# Designing a minibinder for a bacterial DUF1801 protein

The target is a bacterial DUF1801 domain-containing protein.

Target sequence: MTTPCVFIRRCCDIAALASTLAPPPDEIADALNAFDAPVRNKLISLRALIYETAEETPQIGRISETLKWGQPSYAPAKPRIGSSIRLGTSNKAAGQCALFFICHTNLVDQFREIYAETLRFEGNRAIVINPAGALPREPLKHCIAMALSYHLNKQAGLS

Starting binder: QPLGPVIPELVSDNVLILRHGDDVVTLTWDYDKRTVSAVDKNGEELIMDADIFDDGIVKSEVFLPNEISLFSSYDPKTRKVTPRPKRQ

Backbone model:
């Protein structure tokens, strides 16, 4: 038994679990490594936030991480649970990170209503993040959870 | 086990039918609104991930009840559809 295990116990119960996740699959790592360092580092932070949100939201379950349409994509392993989130860069604002949401869900319109003062948006599909700034973690976690539980939330209104 | 083929039928510049065995999916998209929809043979909405890219390419993954999804990519310049099935 090593000393770090005892010392990290309180950290391991929350942050360390996210930070000890296996490295991404090679194709995801390659996609992330193609970005310049400021963007890449922020996209890696956003990836970690997606996994942290899923860990805190047990009904989401396991996350499927795949390369979809050339972009890292994150969705519940069971697609009936929620919609996917893709990570990349803004189509319109050079050098900005983006979380892309599935447009037909209308999630971004809902996010805009809630977080107009806190988050920046692009069209009906993206939250835009400056790689130089701190992540607005709690608003982002809320939006991520809404996307990853999208179908569950919809079904609750119908059942 | 290998999946059978997906047979595409491009009905118009914005409507695509995908057939896989007894499953029929109708995809419809709107370039101006940048929206995509998918319905089964009864007109019931299917779970889908889709997007229209800046070059006009439409890519989709439509989820069927039996743990199969149908991918398609439509290129408006060539009018070619590249479909494939995927087991979840």
């Amino acid at each position: 038994m090593t000393t770090p295990c005892v010392f990290i116990r309180r950290c391991c119960d929350i942050a360390a679990l996210a930070s000890t996740l296996a490295p991404p699959p090679d194709e995801i790592a390659d996609a992330l490594n193609a970005f310049d360092a400021p963007v890449r580092n922020k996209l890696i932070s956003l990836r970690a936030l997606i996994y942290e949100t899923a860990e805190e939201t047990p009904q989401i379950g396991r996350i499927s991480e795949t390369l979809k349409w050339g972009q890292p994509s994150y969705a519940p392993a069971k697609p009936r649970i929620g919609s996917s989130i893709r990570l990349g860069t803004s189509n319109k604002a050079a050098g900005q990170c983006a979380l892309f949401f599935i447009c037909h869900t209308n999630l971004v319109d809902q996010f805009r209503e809630i977080y107009a003062e806190t988050l920046r948006f692009e069209g009906n599909r993206a939250i835009v993040i400056n790689p130089a700034g701190a992540l607005p973690r709690e608003p982002l976690k809320h939006c991520i959870a809404m996307a990853l539980s999208y179908h569950l939330n919809k079904q609750a209104g119908l059942s | 086990q290998p999946l059978g083929p997906v047979i595409p039928e491009l009905v118009s510049d914005n409507v695509l039918i995908l057939r896989h065995g007894d499953d029929v999916v109708t995809l419809t998209w709107d370039y101006d609104k940048r929206t995509v929809s998918a319905v089964d043979k009864n007109g019931e909405e299917l779970i889908m991930d889709a997007d229209i890219f800046d070059d006009g390419i439409v890519k989709s993954e439509v989820f069927l009840p039996n743990e199969i999804s149908l991918f398609s990519s439509y290129d408006p310049k060539t009018r070619k559809v590249t479909p494939r099935p995927k087991r979840q």

Every structure and every shift in binding described here comes from computation, not from measurement.

## Around the target's His104 and Trp69

Does the binder retain less affinity with Lys33Asp and Ala50Pro? Lys33 grazes the target's Asn124, and Ala50 brushes its Trp69, Ile102 and Cys103. Yes, it is predicted to retain less. Pro50 packs against Ile102 and His104, but Asp33 has no steady partner and the binder's Ile47 loses the target's Arg80. Proline, lacking a backbone NH, may sit poorly in this strand.

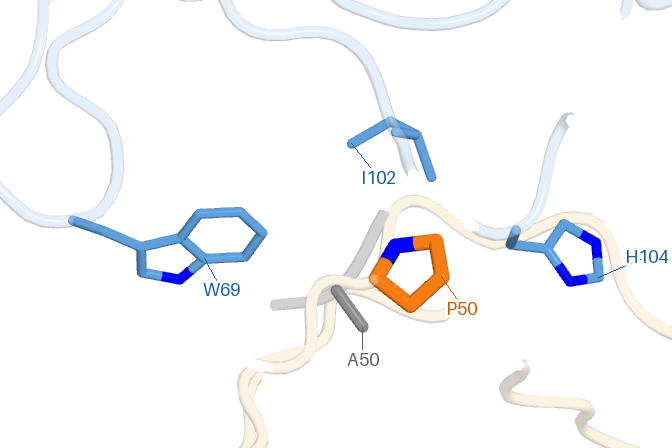
Ala50Pro beside the target's Trp69, Ile102 and His104, with the old side chain gray, the new one orange and target residues blue. Each close-up shows one of several predicted models, with close polar atoms joined by dashes; the text counts only contacts that most of the models share.

Should the combination of Ser60Ala, Phe71Glu and Gln88His be avoided? Ser60 and Phe71 only skim the target's Trp69, and Gln88 has no lasting contact. No, it boosts predicted binding and becomes the baseline. Glu71 packs against the target's Lys68 and Trp69 and hydrogen-bonds to the Trp69 backbone, while His88 hydrogen-bonds to Arg62 and Ser64. Ala60 still only skims Trp69. The added polar contacts plausibly help, though no change is tested alone.

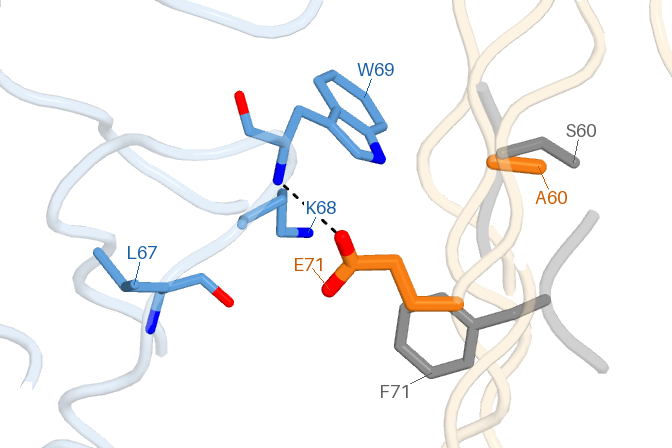
Phe71Glu and Ser60Ala near the target's Leu67, Lys68 and Trp69.

Are Lys59Ser and Glu71Ala likely to be harmful? Both original residues lie against the target's Trp69, with Glu71 also bonding to its backbone. Yes, they are predicted to be very harmful. The model cannot place the binder confidently, perhaps because the shorter side chains no longer reach Trp69.

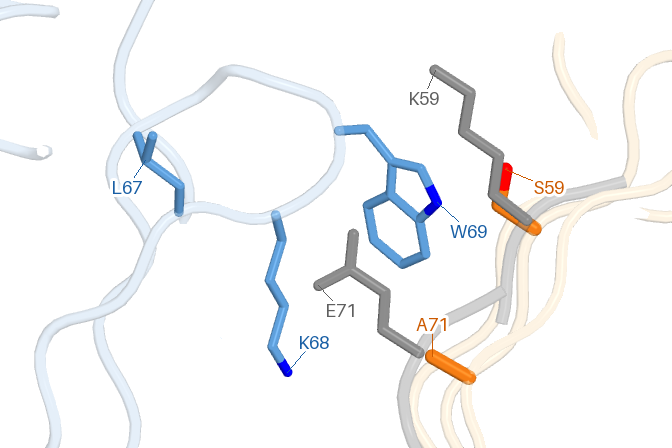
Glu71Ala and Lys59Ser with the target's Leu67, Lys68 and Trp69.

## At the target's Arg125 and Lys68

Do Asp51Leu, Phe63Leu and Lys86Glu strengthen binding? Asp51 forms a salt bridge with the target's Arg125 and contacts Cys103, Phe63 rests on Pro79, and Lys86 hydrogen-bonds to Thr66 and the Leu67 backbone. No, predicted binding gets much weaker, and no reliable pose emerges. Leucine cannot make a salt bridge, but any of these changes could be responsible.

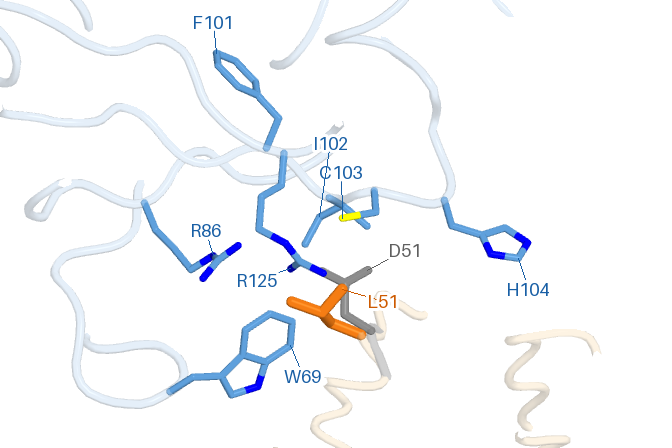
Asp51Leu, laid onto the baseline pose, near the target's Ile102, Cys103 and Arg125.

Does a variant with Ala50Leu, Glu61Tyr and Arg87Lys hold less affinity than the baseline? Glu61 pairs with the target's Lys68, while Ala50 and Arg87 touch the target only lightly. Yes, it is expected to hold far less, and its placement is uncertain. Losing the negative charge opposite Lys68 is a plausible cause.

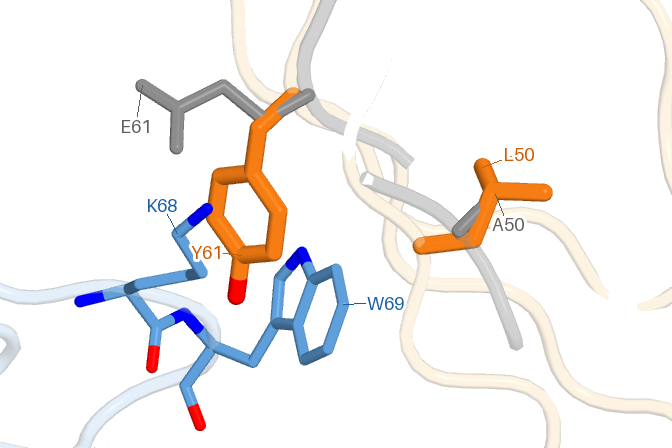
Glu61Tyr and Ala50Leu, laid onto the baseline pose, by the target's Lys68 and Trp69.

## Binder position 50 and the target's His104

Are Lys33Ser and Ala50Trp changes to avoid? Lys33 now has no steady contact, and Ala50 just brushes the target's Trp69, Ile102 and His104. No, they improve computed binding, and both carry forward. Trp50 packs against His104 and Ser33 stays clear of the target, although the binder's Asp51 loses its hydrogen bond to Cys103. A broad ring against histidine may explain the gain, but Ser33 could contribute.

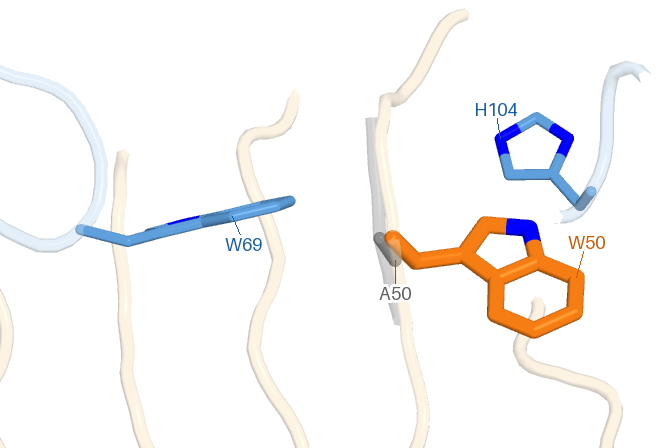
Ala50Trp next to the target's Trp69 and His104.

Is binding likely to suffer from Trp50Ala and His88Gln? Trp50 lies on the target's His104, and His88 bonds to Arg62 and both bonds to and packs against Ser64. Yes, the prediction is for weaker binding. Ala50 makes a backbone hydrogen bond to His104 and Gln88 keeps the Ser64 bond, but the rings' packing is gone. The binder's Glu67 also loses its salt bridge to the target's Arg62. Hydrogen bonds alone seem not to compensate.

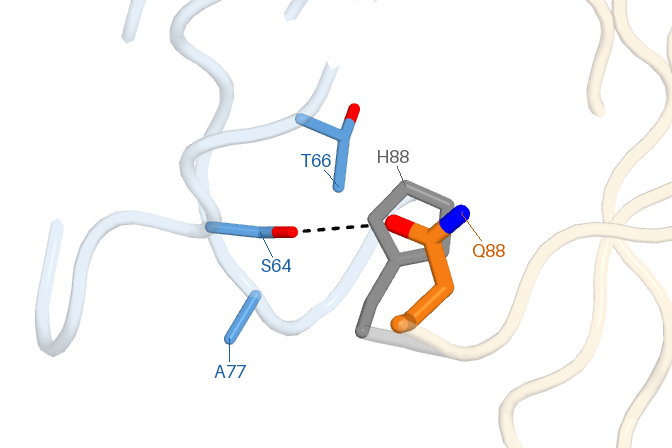
His88Gln among the target's Ser64, Thr66 and Ala77.

## The target's stretch from Arg62 to Pro79

Does the binder grip more tightly with Phe63Val, Glu71Asp and Arg84Met? Phe63 covers the target's Pro79, while Glu71 and Arg84 hydrogen-bond to the backbones of its Trp69 and Leu67, respectively. No, modelled binding is far weaker. Val63 hardly reaches Pro79, Asp71 bonds to Trp69 without packing on it, and Met84 has no stable contact. Shorter reach and a lost hydrogen-bond donor probably add up.

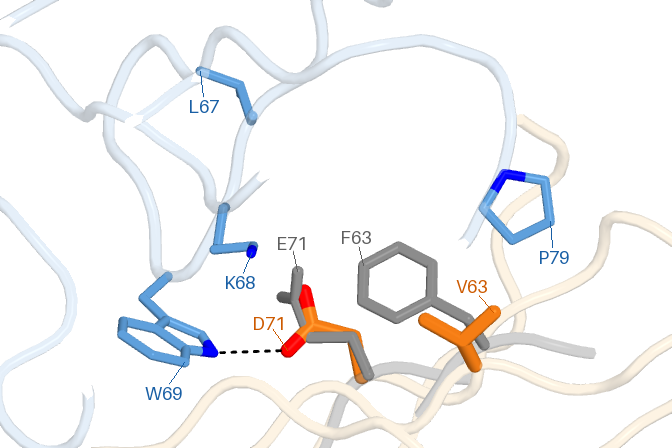
Glu71Asp and Phe63Val with the target's Leu67, Lys68, Trp69 and Pro79.

Is less affinity left after Lys59Glu and Glu71Tyr? Lys59 and Glu71 both pack against the target's Trp69, and Glu71 bonds to its backbone. Yes, much less is predicted, with no trustworthy pose. Reversing one charge and replacing the other with a bulky ring may disrupt the fit around Trp69.

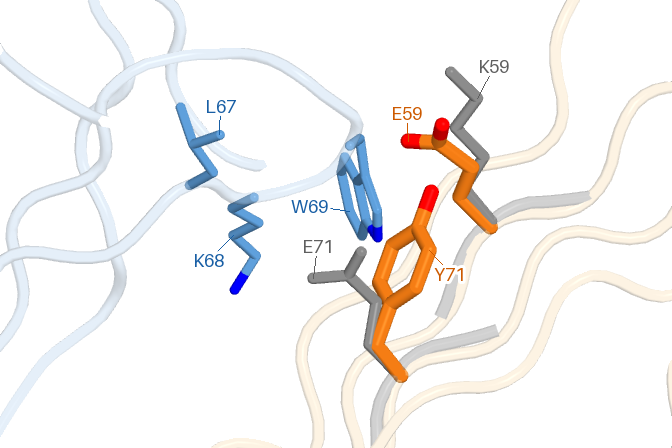
Glu71Tyr and Lys59Glu, laid onto the baseline pose, near the target's Lys68 and Trp69.

Should we steer clear of Trp50Tyr, Glu61Trp and Glu67Trp? Trp50 meets the target's His104, Glu61 pairs with Lys68, and Glu67 pairs with Arg62 and Lys78. Yes, predicted binding drops sharply, and the model finds no convincing arrangement. Aromatic rings are likely poor substitutes for acids on this positively charged surface.

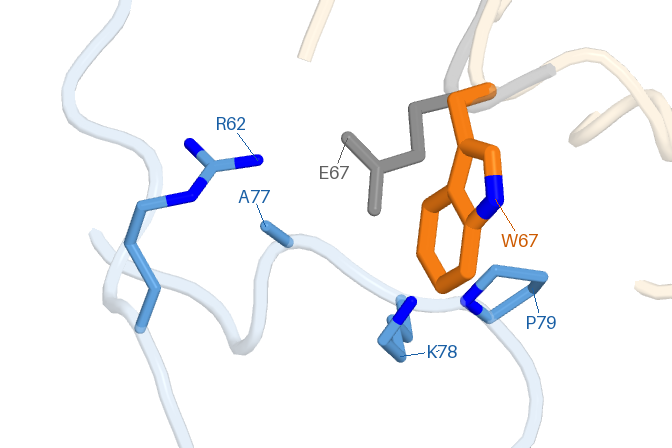
Glu67Trp, laid onto the baseline pose, by the target's Arg62, Lys78 and Pro79.

Would Asp49Ser, Phe53Leu and Lys59Tyr do harm? Asp49 forms a salt bridge with the target's Lys68, hydrogen-bonds to Ser84 and packs on Ile102. Phe53 lies against Arg125, and Lys59 against Trp69. Yes, the expected harm is large, and the binder has no well-defined position. Losing another acidic partner for Lys68 may matter, though the other changes cloud the picture.

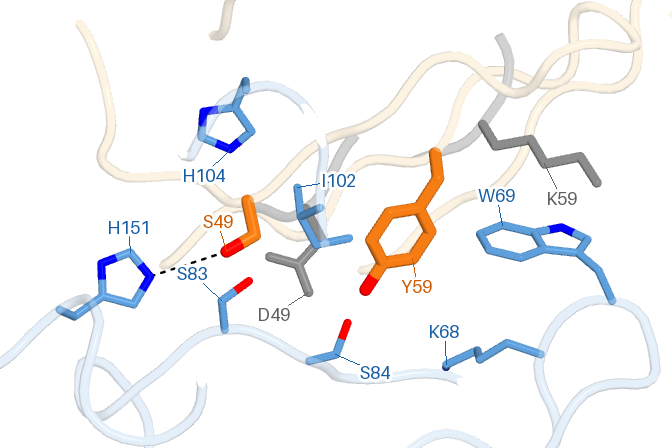
Asp49Ser and Lys59Tyr near the target's Lys68, Trp69, Ser84 and Ile102.

Do Ala60Gly and Phe63Leu strengthen the interaction? Ala60 now makes a backbone hydrogen bond to the target's Trp69, and Phe63 sits on Pro79. No, computed binding weakens greatly, leaving the pose in doubt. Glycine may loosen the strand, and leucine lacks the flat aromatic face that stacks well on proline.

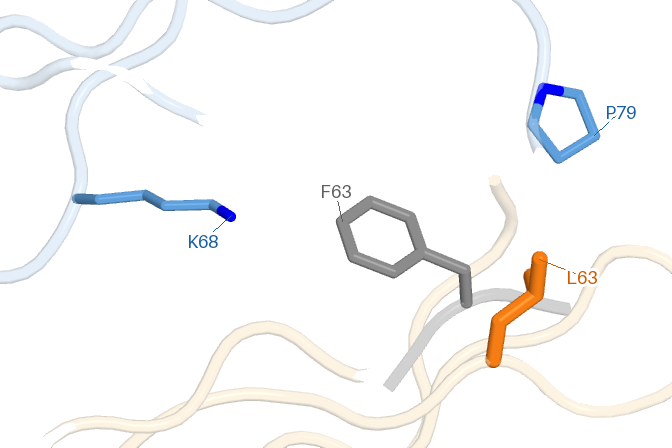
Phe63Leu beside the target's Lys68 and Pro79.

Does the variant with Trp50Gln and Glu71Gln keep less affinity? Trp50 packs on the target's His104, and Glu71 holds Trp69 through packing and a bond to its backbone. Yes, it is predicted to keep far less. Gln50 still packs on His104 and adds a hydrogen bond, but Gln71 only grazes the target's Leu67, Lys68 and Trp69. Since glutamine and glutamate are similar in size, charge may matter at position 71, though losing tryptophan could also hurt.

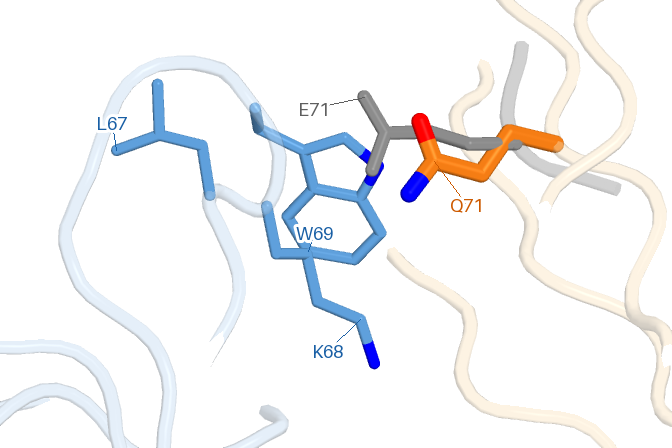
Glu71Gln with the target's Leu67, Lys68 and Trp69.

## Along the binder's fifth strand

Are Met48Ile and Val58Ile best avoided? Met48 makes only glancing contact with the target's His104, and Val58 has no steady partner. No, they raise predicted binding and join the baseline. Ile48 makes a backbone hydrogen bond to His104, while Ile58 stays off the interface. Isoleucine favors strands and may steady the backbone, but the contacts explain little.

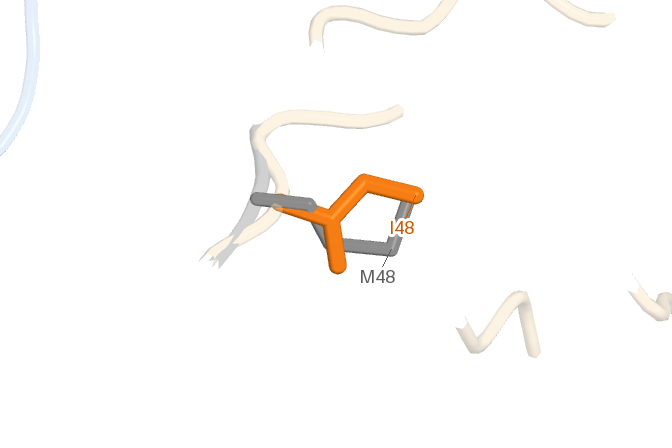
Met48Ile, with no target residue close enough to be drawn.

Are Asp51Leu, Ile52Gln and Phe53Glu likely to hurt? The original residues all engage the target's Arg125: Asp51 by a salt bridge, Ile52 by a backbone hydrogen bond and Phe53 by packing. Yes, predicted binding falls steeply, and the pose shifts. Leu51 meets the target's Trp69, Gln52 brushes Asn91, and Glu53 finds no partner. New bonds to the target's Arg86 apparently cannot replace the hold on Arg125.

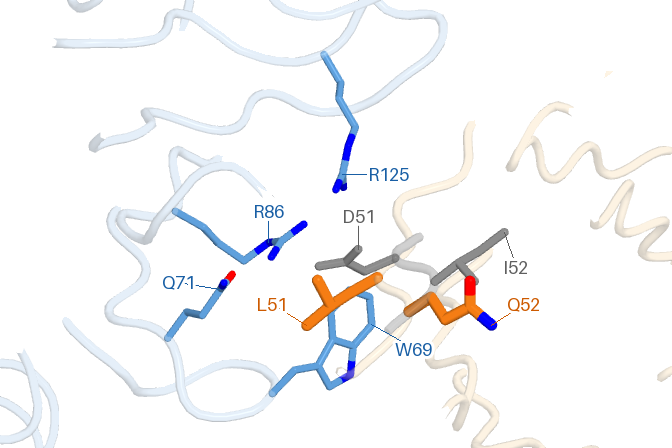
Asp51Leu and Ile52Gln, with the old binder laid onto the new pose, near the target's Trp69, Arg86 and Arg125.

## What this target wants

The best design carries Lys33Ser, Met48Ile, Ala50Trp, Val58Ile, Ser60Ala, Phe71Glu and Gln88His. It is predicted to bind far better than the starting binder, with a confidently modelled interface.

Final binder: QPLGPVIPELVSDNVLILRHGDDVVTLTWDYDSRTVSAVDKNGEELIIDWDIFDDGIIKAEVFLPNEISLESSYDPKTRKVTPRPKRH

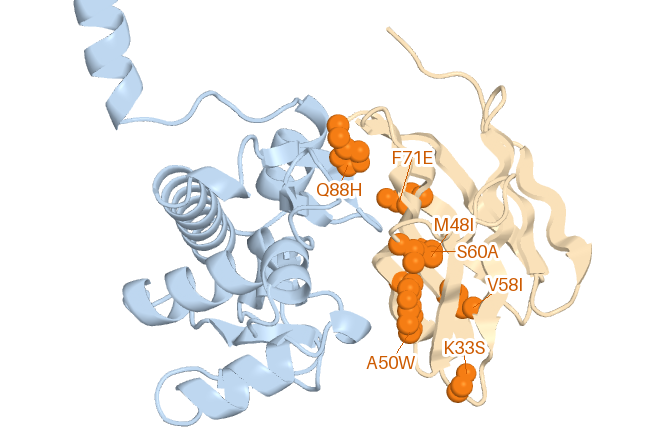
The whole final complex, with the target pale blue, the binder pale orange and side chains that differ from the start as orange spheres.

Because changes came in groups, each position's role is an inference. The predictions favor acids facing the target's basic residues: binder Asp49 and Glu61 at Lys68, Asp51 at Arg125, and Glu67 at Arg62. They also favor rings on the binder, with Trp50 against the target's His104, Phe53 against Arg125, Phe63 against Pro79 and His88 against Ser64.

Around the target's Trp69, the preferred binder residues are the long, charged Lys59 and Glu71. The binder's Arg84 and Lys86 supply hydrogen bonds to the target's Leu67 backbone, while Ile48, Ile52 and Ala60 bond through their own backbones.

The predictions argue against replacing the interface acids with neutral or bulky residues, shrinking the rings, shortening the side chains at Trp69, or putting proline or glycine into the contacting strands.